A binder for this Fis family transcriptional regulator, from the Burkholderia cepacia complex, faces a chemically mixed surface. Aliphatic and aromatic side chains on the target's helices lie among charged groups and exposed backbone, and a 72-residue minibinder must cover the former while accommodating the latter. All structures and binding effects described here are computed, and none is measured.

The target sequence is: MSTAHVRAISLENHLALATIRSGHGTSETMIALLRVLYLGYFIVEPDVSDSDLSLFLASEVLLQQSIDSATSELEWSLPTDRLGPIEQLLLRMDALVAGVPKYRYLEAWSKLSRFAESADLSPIPGSKLKEASL

The starting binder, which serves as parent until a design improves on it, is: ESKERVRFILDFLMRVLEDYIAEENVDAKVVYGLIKSILRRIAVSVSDPEVRALVEEFLEELSELFEEFLEQ

A model of the two together, with the target as the first chain:
Amino acid sequence: MSTAHVRAISLENHLALATIRSGHGTSETMIALLRVLYLGYFIVEPDVSDSDLSLFLASEVLLQQSIDSATSELEWSLPTDRLGPIEQLLLRMDALVAGVPKYRYLEAWSKLSRFAESADLSPIPGSKLKEASL
Amino acid sequence: ESKERVRFILDFLMRVLEDYIAEENVDAKVVYGLIKSILRRIAVSVSDPEVRALVEEFLEELSELFEEFLEQ
Repeated sequence: MSTAHVRAISLENHLALATIRSGHGTSETMIALLRVLYLGYFIVEPDVSDSDLSLFLASEVLLQQSIDSATSELEWSLPTDRLGPIEQLLLRMDALVAGVPKYRYLEAWSKLSRFAESADLSPIPGSKLKEASL
Repeated sequence: ESKERVRFILDFLMRVLEDYIAEENVDAKVVYGLIKSILRRIAVSVSDPEVRALVEEFLEELSELFEEFLEQ
């Protein structure tokens, strides 16, 4: 992918985090962060490491907490002291987008689209959302 | 009341999808799926049958909107 395209993706993602950090998060902010989470997982999914998996699972829990806050208080906030995993997720995504061949990026989008058609709450192995969905 | 808050959130999400469709954004399918993910997470977060029924109603409306987009 072009350097300009890679930079545009990174800026969009980091702006979403900055928006949540400032207390101005919205449902569009959550869409953007979930996209980072699941796209990142699908990019590395063929050979995902334990450290990547732990990061994705921790990030998913935090994003669920933001959704919980929105349903209880109409506020898409996250405690500032809990944003570390989301920051690391965005840095990991920056590295992935810069480093992977375009076909892997496009394959990851295709996998995300198939997940979107499913009834699954999460594509990530070990997700606490799967345990909660009884 | 939690049903009113959830309805407000769902209406905003519907508008987001409508905007992506109106702009003919190539990412509309992925956004549709992410919105569905958010709706299901709301249903799990709130163990209220009325909220779950509301979410299912919106999932149906969302599906209809997106299918109309695919027919263009």

Our model estimates that K29R with L34N greatly diminishes binding. In the parent, Lys29 forms a salt bridge with target Glu117, and the binder's Leu34 lies against target Ile31, Leu34 and Arg35. The variant has no reliable pose. Arginine keeps the charge, so a polar amide on a largely nonpolar patch is the likelier culprit, although the swaps are not separated.

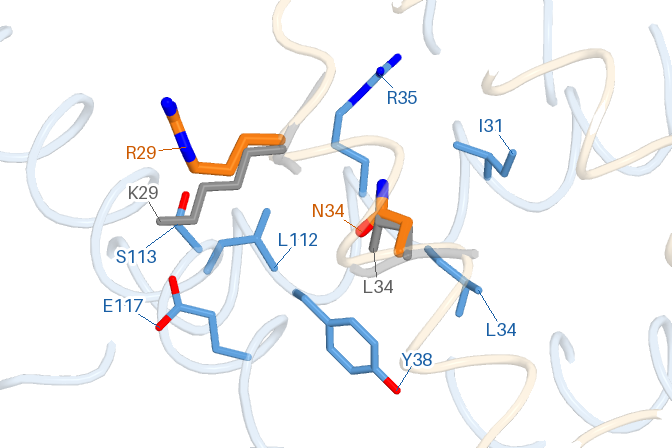
L34N and K29R, laid onto the parent's pose near target Ile31, Leu34 and Glu117, with old side chains gray, new ones orange and target residues blue. Each close-up shows one of several predicted models, with close polar atoms joined by dashes; only those that persist from model to model count as bonds in the text.

Predicted binding after K36F and R41Y is about the same. Phe36 loses the lysine's hydrogen bond to the backbone of target Ala116. Tyr41 gives up the arginine's links to target Glu60 and Tyr38, but still rests on Gln64, Ile67 and Leu129 and hydrogen-bonds to Asp68. Gains may offset losses, and the parent stays.

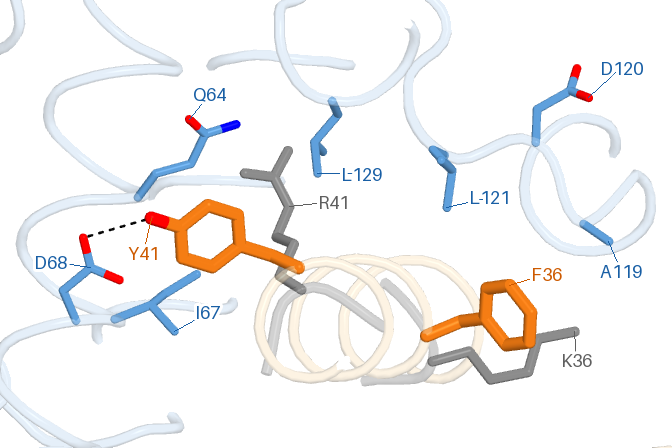
R41Y and K36F, with target Gln64, Ile67, Asp68 and Leu129.

With S63K applied, binding is presumably maintained. Neither serine nor lysine makes lasting contact with the target from this position in the third helix, and the swap is not kept.

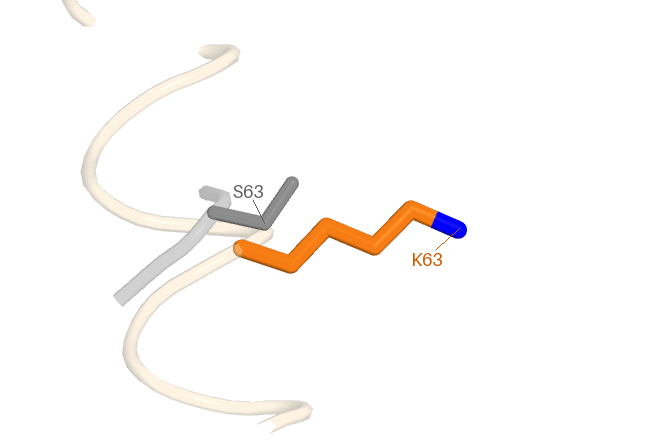
S63K, with no target residue near enough to draw.

The model estimates that G33V leaves binding essentially unchanged. Gly33 only grazes target Ala116, whereas valine packs against both Ala116 and Leu112. There is evidently room for a side chain, but filling it earns no place in the parent.

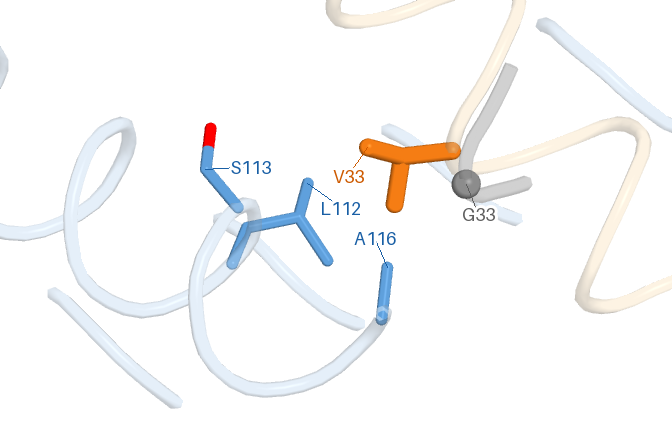
G33V, with target Leu112, Ser113 and Ala116.

Binding after I38Q is predicted to be far weaker. Ile38, in the second helix, sits against target Met30, Ile31 and Leu34, and with glutamine no dependable pose emerges. Burying an amide among these side chains probably strips it of water without supplying hydrogen-bond partners.

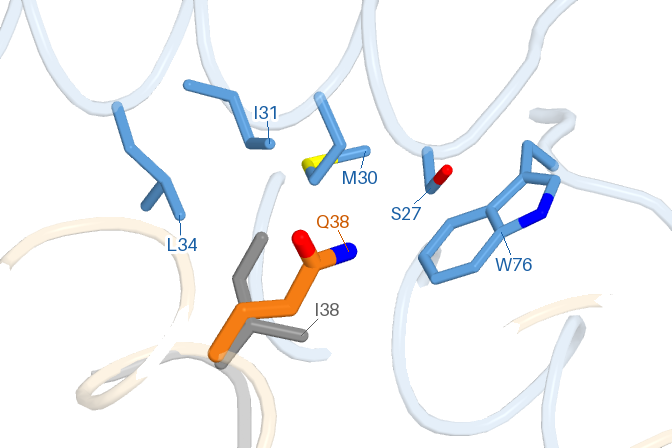
I38Q, with target Met30, Ile31, Leu34 and Trp76.

With K29Q applied, binding is expected to hold steady. A hydrogen bond to target Glu117 replaces the salt bridge, suggesting that the charge is dispensable here. The parent retains lysine.

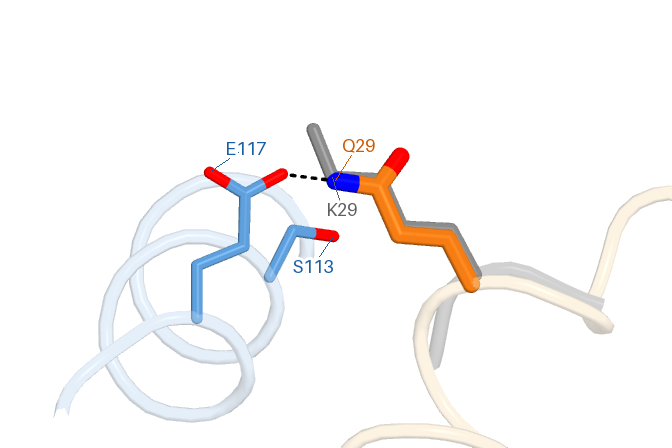
K29Q, with target Ser113 and Glu117.

Our model estimates that F8L with I38T sharply diminishes binding. The parent's Phe8 covers target Leu74 and its Ile38 occupies the nonpolar patch, but the variant cannot be placed with confidence. Threonine is smaller and more polar than isoleucine, so the result echoes I38Q, though losing the aromatic ring may contribute.

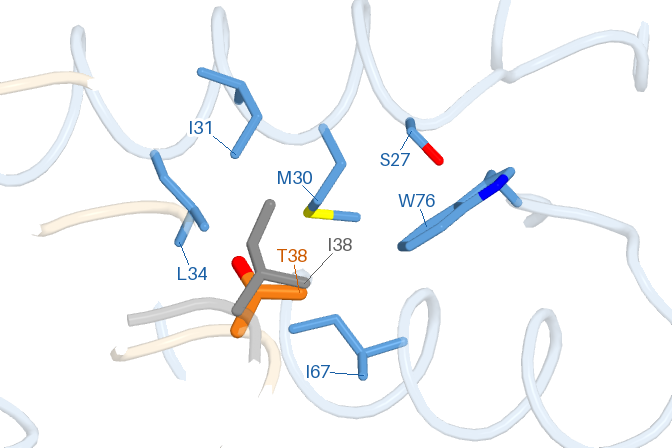
I38T, with target Met30, Ile31, Leu34 and Ile67.

Computed binding after S37I is stronger. Ser37 merely brushes target Tyr38 and Leu121, while isoleucine packs against Phe115 and Ala116, plausibly burying nonpolar surface that serine leaves uncovered. Nearby, the binder's Arg40 and Arg41 gain hydrogen bonds to the target backbone at Ala116 and Leu121, respectively, as Lys36 loses its own. This design becomes the parent.

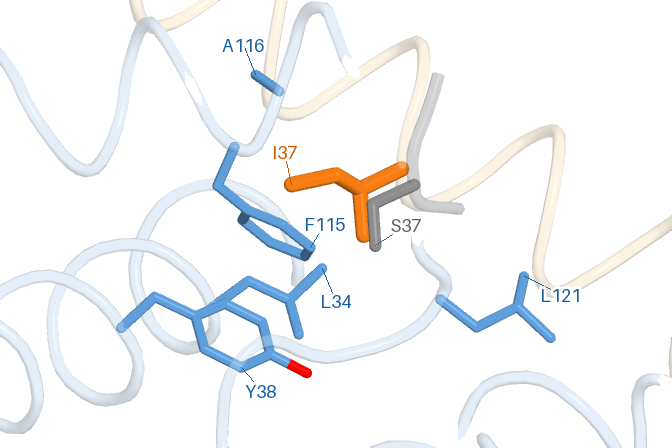
S37I, with target Tyr38, Phe115, Ala116 and Leu121.

With K36M applied, binding is presumably reduced. Lys36 now only skims target Ala116 and Glu117, and methionine skims Ala116 alone. Attraction to the glutamate may be lost, but the earlier design containing K36F suffered no net penalty, so the contacts do not settle the cause. Lysine stays.

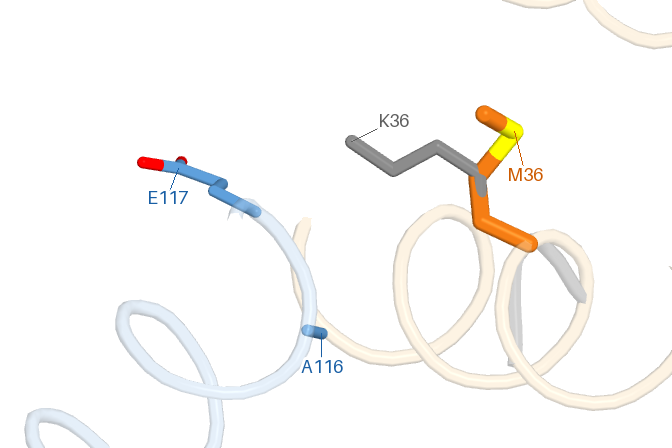
K36M, with target Ala116 and Glu117.

The model estimates that D27F does not appreciably change binding. Asp27 lies at the fringe of the interface, just reaching target Arg35, and phenylalanine finds no steady partner. The swap is dropped.

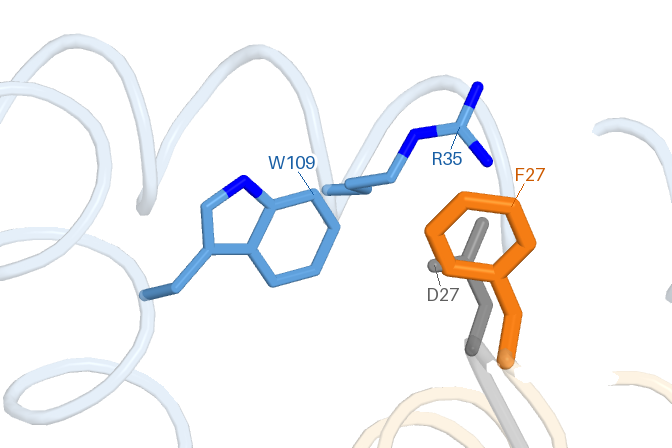
D27F, with target Arg35 and Trp109.

Predicted binding after R5T and R41D is much weaker. Thr5 still touches target Thr71 and Leu74 but lacks the arginine's hydrogen bonds to the backbone of Thr71 and Ser72. Asp41 keeps contact with target Gln64 and Ile67, yet forfeits the links to Glu60, Tyr38 and Leu121 and brings negative charge close to Asp68. Repulsion and lost hydrogen bonds could both contribute, in unknown shares.

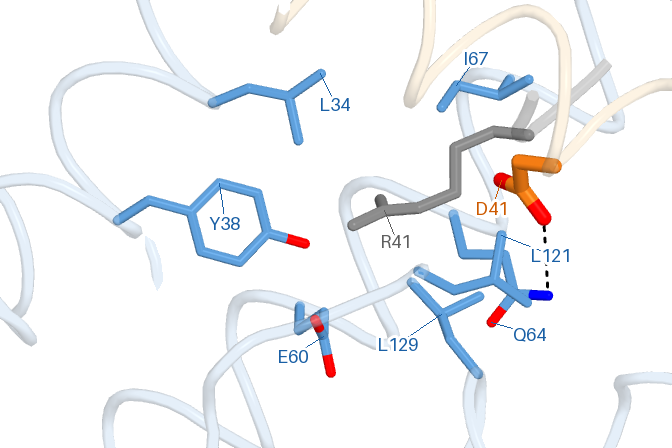
R41D, with target Tyr38, Glu60, Gln64 and Leu121.

With I38L applied, binding is presumably enhanced. Leucine keeps the contact with target Leu34 and trades Met30 and Ile31 for Ser27, Ile67 and Trp76. The two side chains are isomers, so the benefit likely comes from shape, with branching farther from the backbone letting leucine reach across the pocket. The binder's Lys36 also gains a salt bridge with target Glu117. This design becomes the parent.

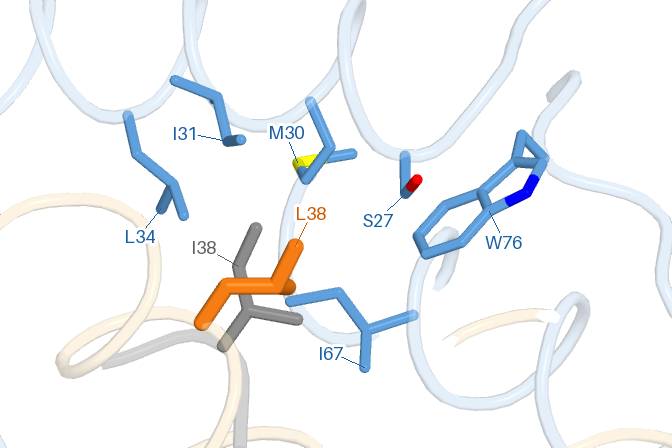
I38L, with target Ser27, Leu34, Ile67 and Trp76.

Our model estimates that F12L with L38F greatly diminishes binding. Phe12 rests on target Thr26, whereas Leu12 scarcely reaches Ser27. Phe38 retains leucine's neighbors and adds target Met30 and Ile31, so more contact need not mean a better fit. The ring may crowd the pocket, or the smaller residue at 12 may leave a gap, and neither swap is kept.

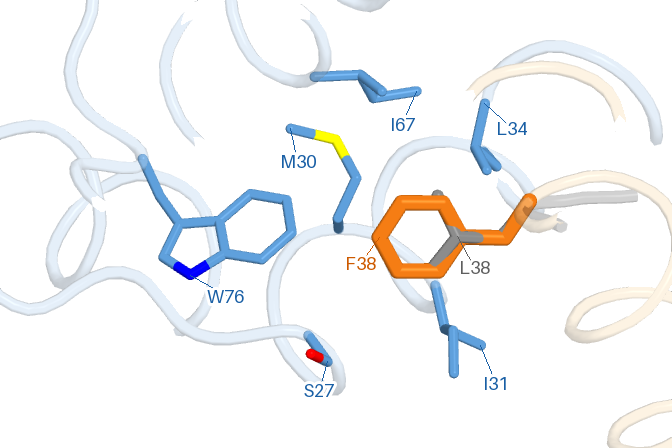
L38F, with target Met30, Ile31, Ile67 and Trp76.

Binding after R52K is computed to be about the same. The swap preserves charge at a third-helix position where neither residue engages the target, and the parent stands.

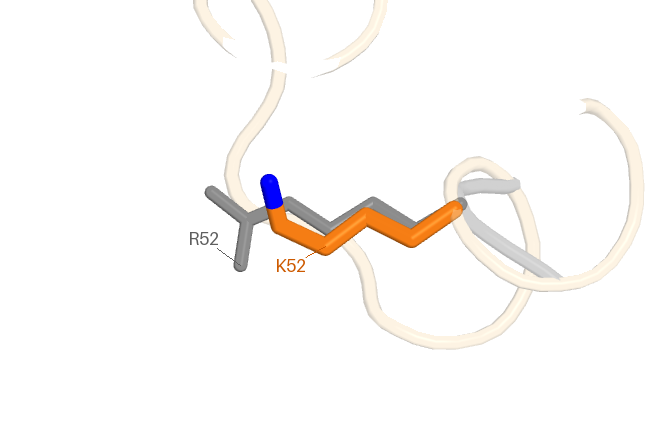
R52K, with no target residue within drawing range.

With R5F applied, binding is expected to be reduced. Phenylalanine packs on target Ala70 and Leu74 but cannot replace the arginine's hydrogen bonds to the backbone of Thr71 and Ser72. The binder's Phe8 and Ile9 also lose contact with Leu74, suggesting that the ring displaces its neighbors. Arg5 remains.

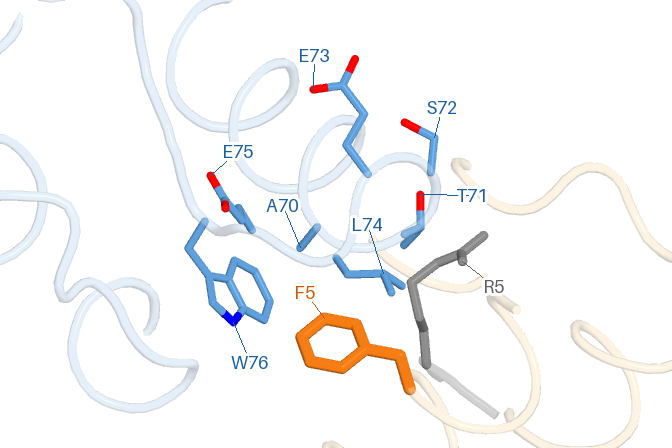
R5F, with target Ala70, Thr71, Ser72 and Leu74.

The model estimates that E1S with V30H boosts binding. The binder's first residue has no stable target contact in either form, and His30, like valine, packs on target Trp109. An imidazole may suit the indole better, or removing a negative charge may help, but the contacts do not distinguish these explanations. Both swaps are carried forward.

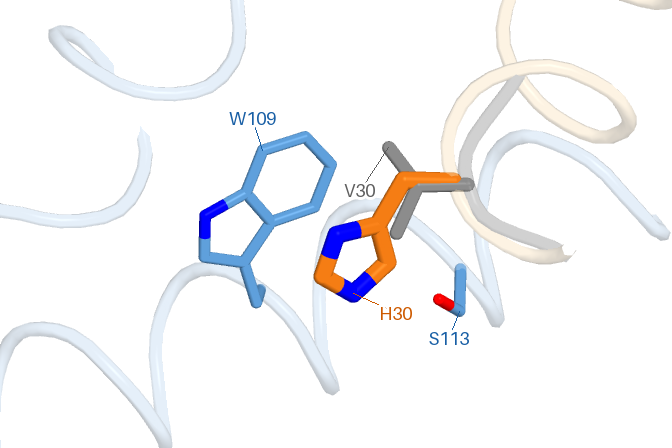
V30H, with target Trp109 and Ser113.

The best design thus combines S37I, I38L, E1S and V30H. It has a confidently modelled interface and is predicted to bind far better than the starting binder.

Its sequence is: SSKERVRFILDFLMRVLEDYIAEENVDAKHVYGLIKILLRRIAVSVSDPEVRALVEEFLEELSELFEEFLEQ

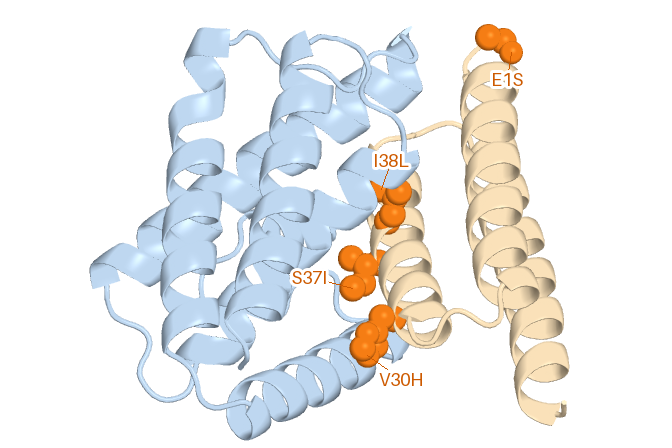
The final complex, with the target pale blue, the binder pale orange and side chains that differ from the start as orange spheres.

The predictions favor a binder whose second helix presents a nonpolar center. Position 38 does best with leucine, facing target Leu34 and Ile67, and position 37 with isoleucine, against Tyr38, Phe115 and Ala116. Leucine at binder position 34 covers target Ile31, and histidine at 30 suits Trp109, although its benefit is not isolated. In the first helix, Phe8, Ile9 and Phe12 extend the packing over target Leu74, Trp76 and Thr26.

Around this center, the modelled interface favors long hydrogen-bond donors. Arg5 and Arg40 reach the target's backbone, Lys36 pairs with target Glu117, and Arg41 engages target Glu60 and Tyr38, though tyrosine appears tolerable at 41 alongside K36F. The predictions argue against glutamine at 38, phenylalanine at 5 and methionine at 36. On the evidence of paired swaps only, they also discourage asparagine at 34, threonine or phenylalanine at 38, and an acid at 41 beside target Asp68.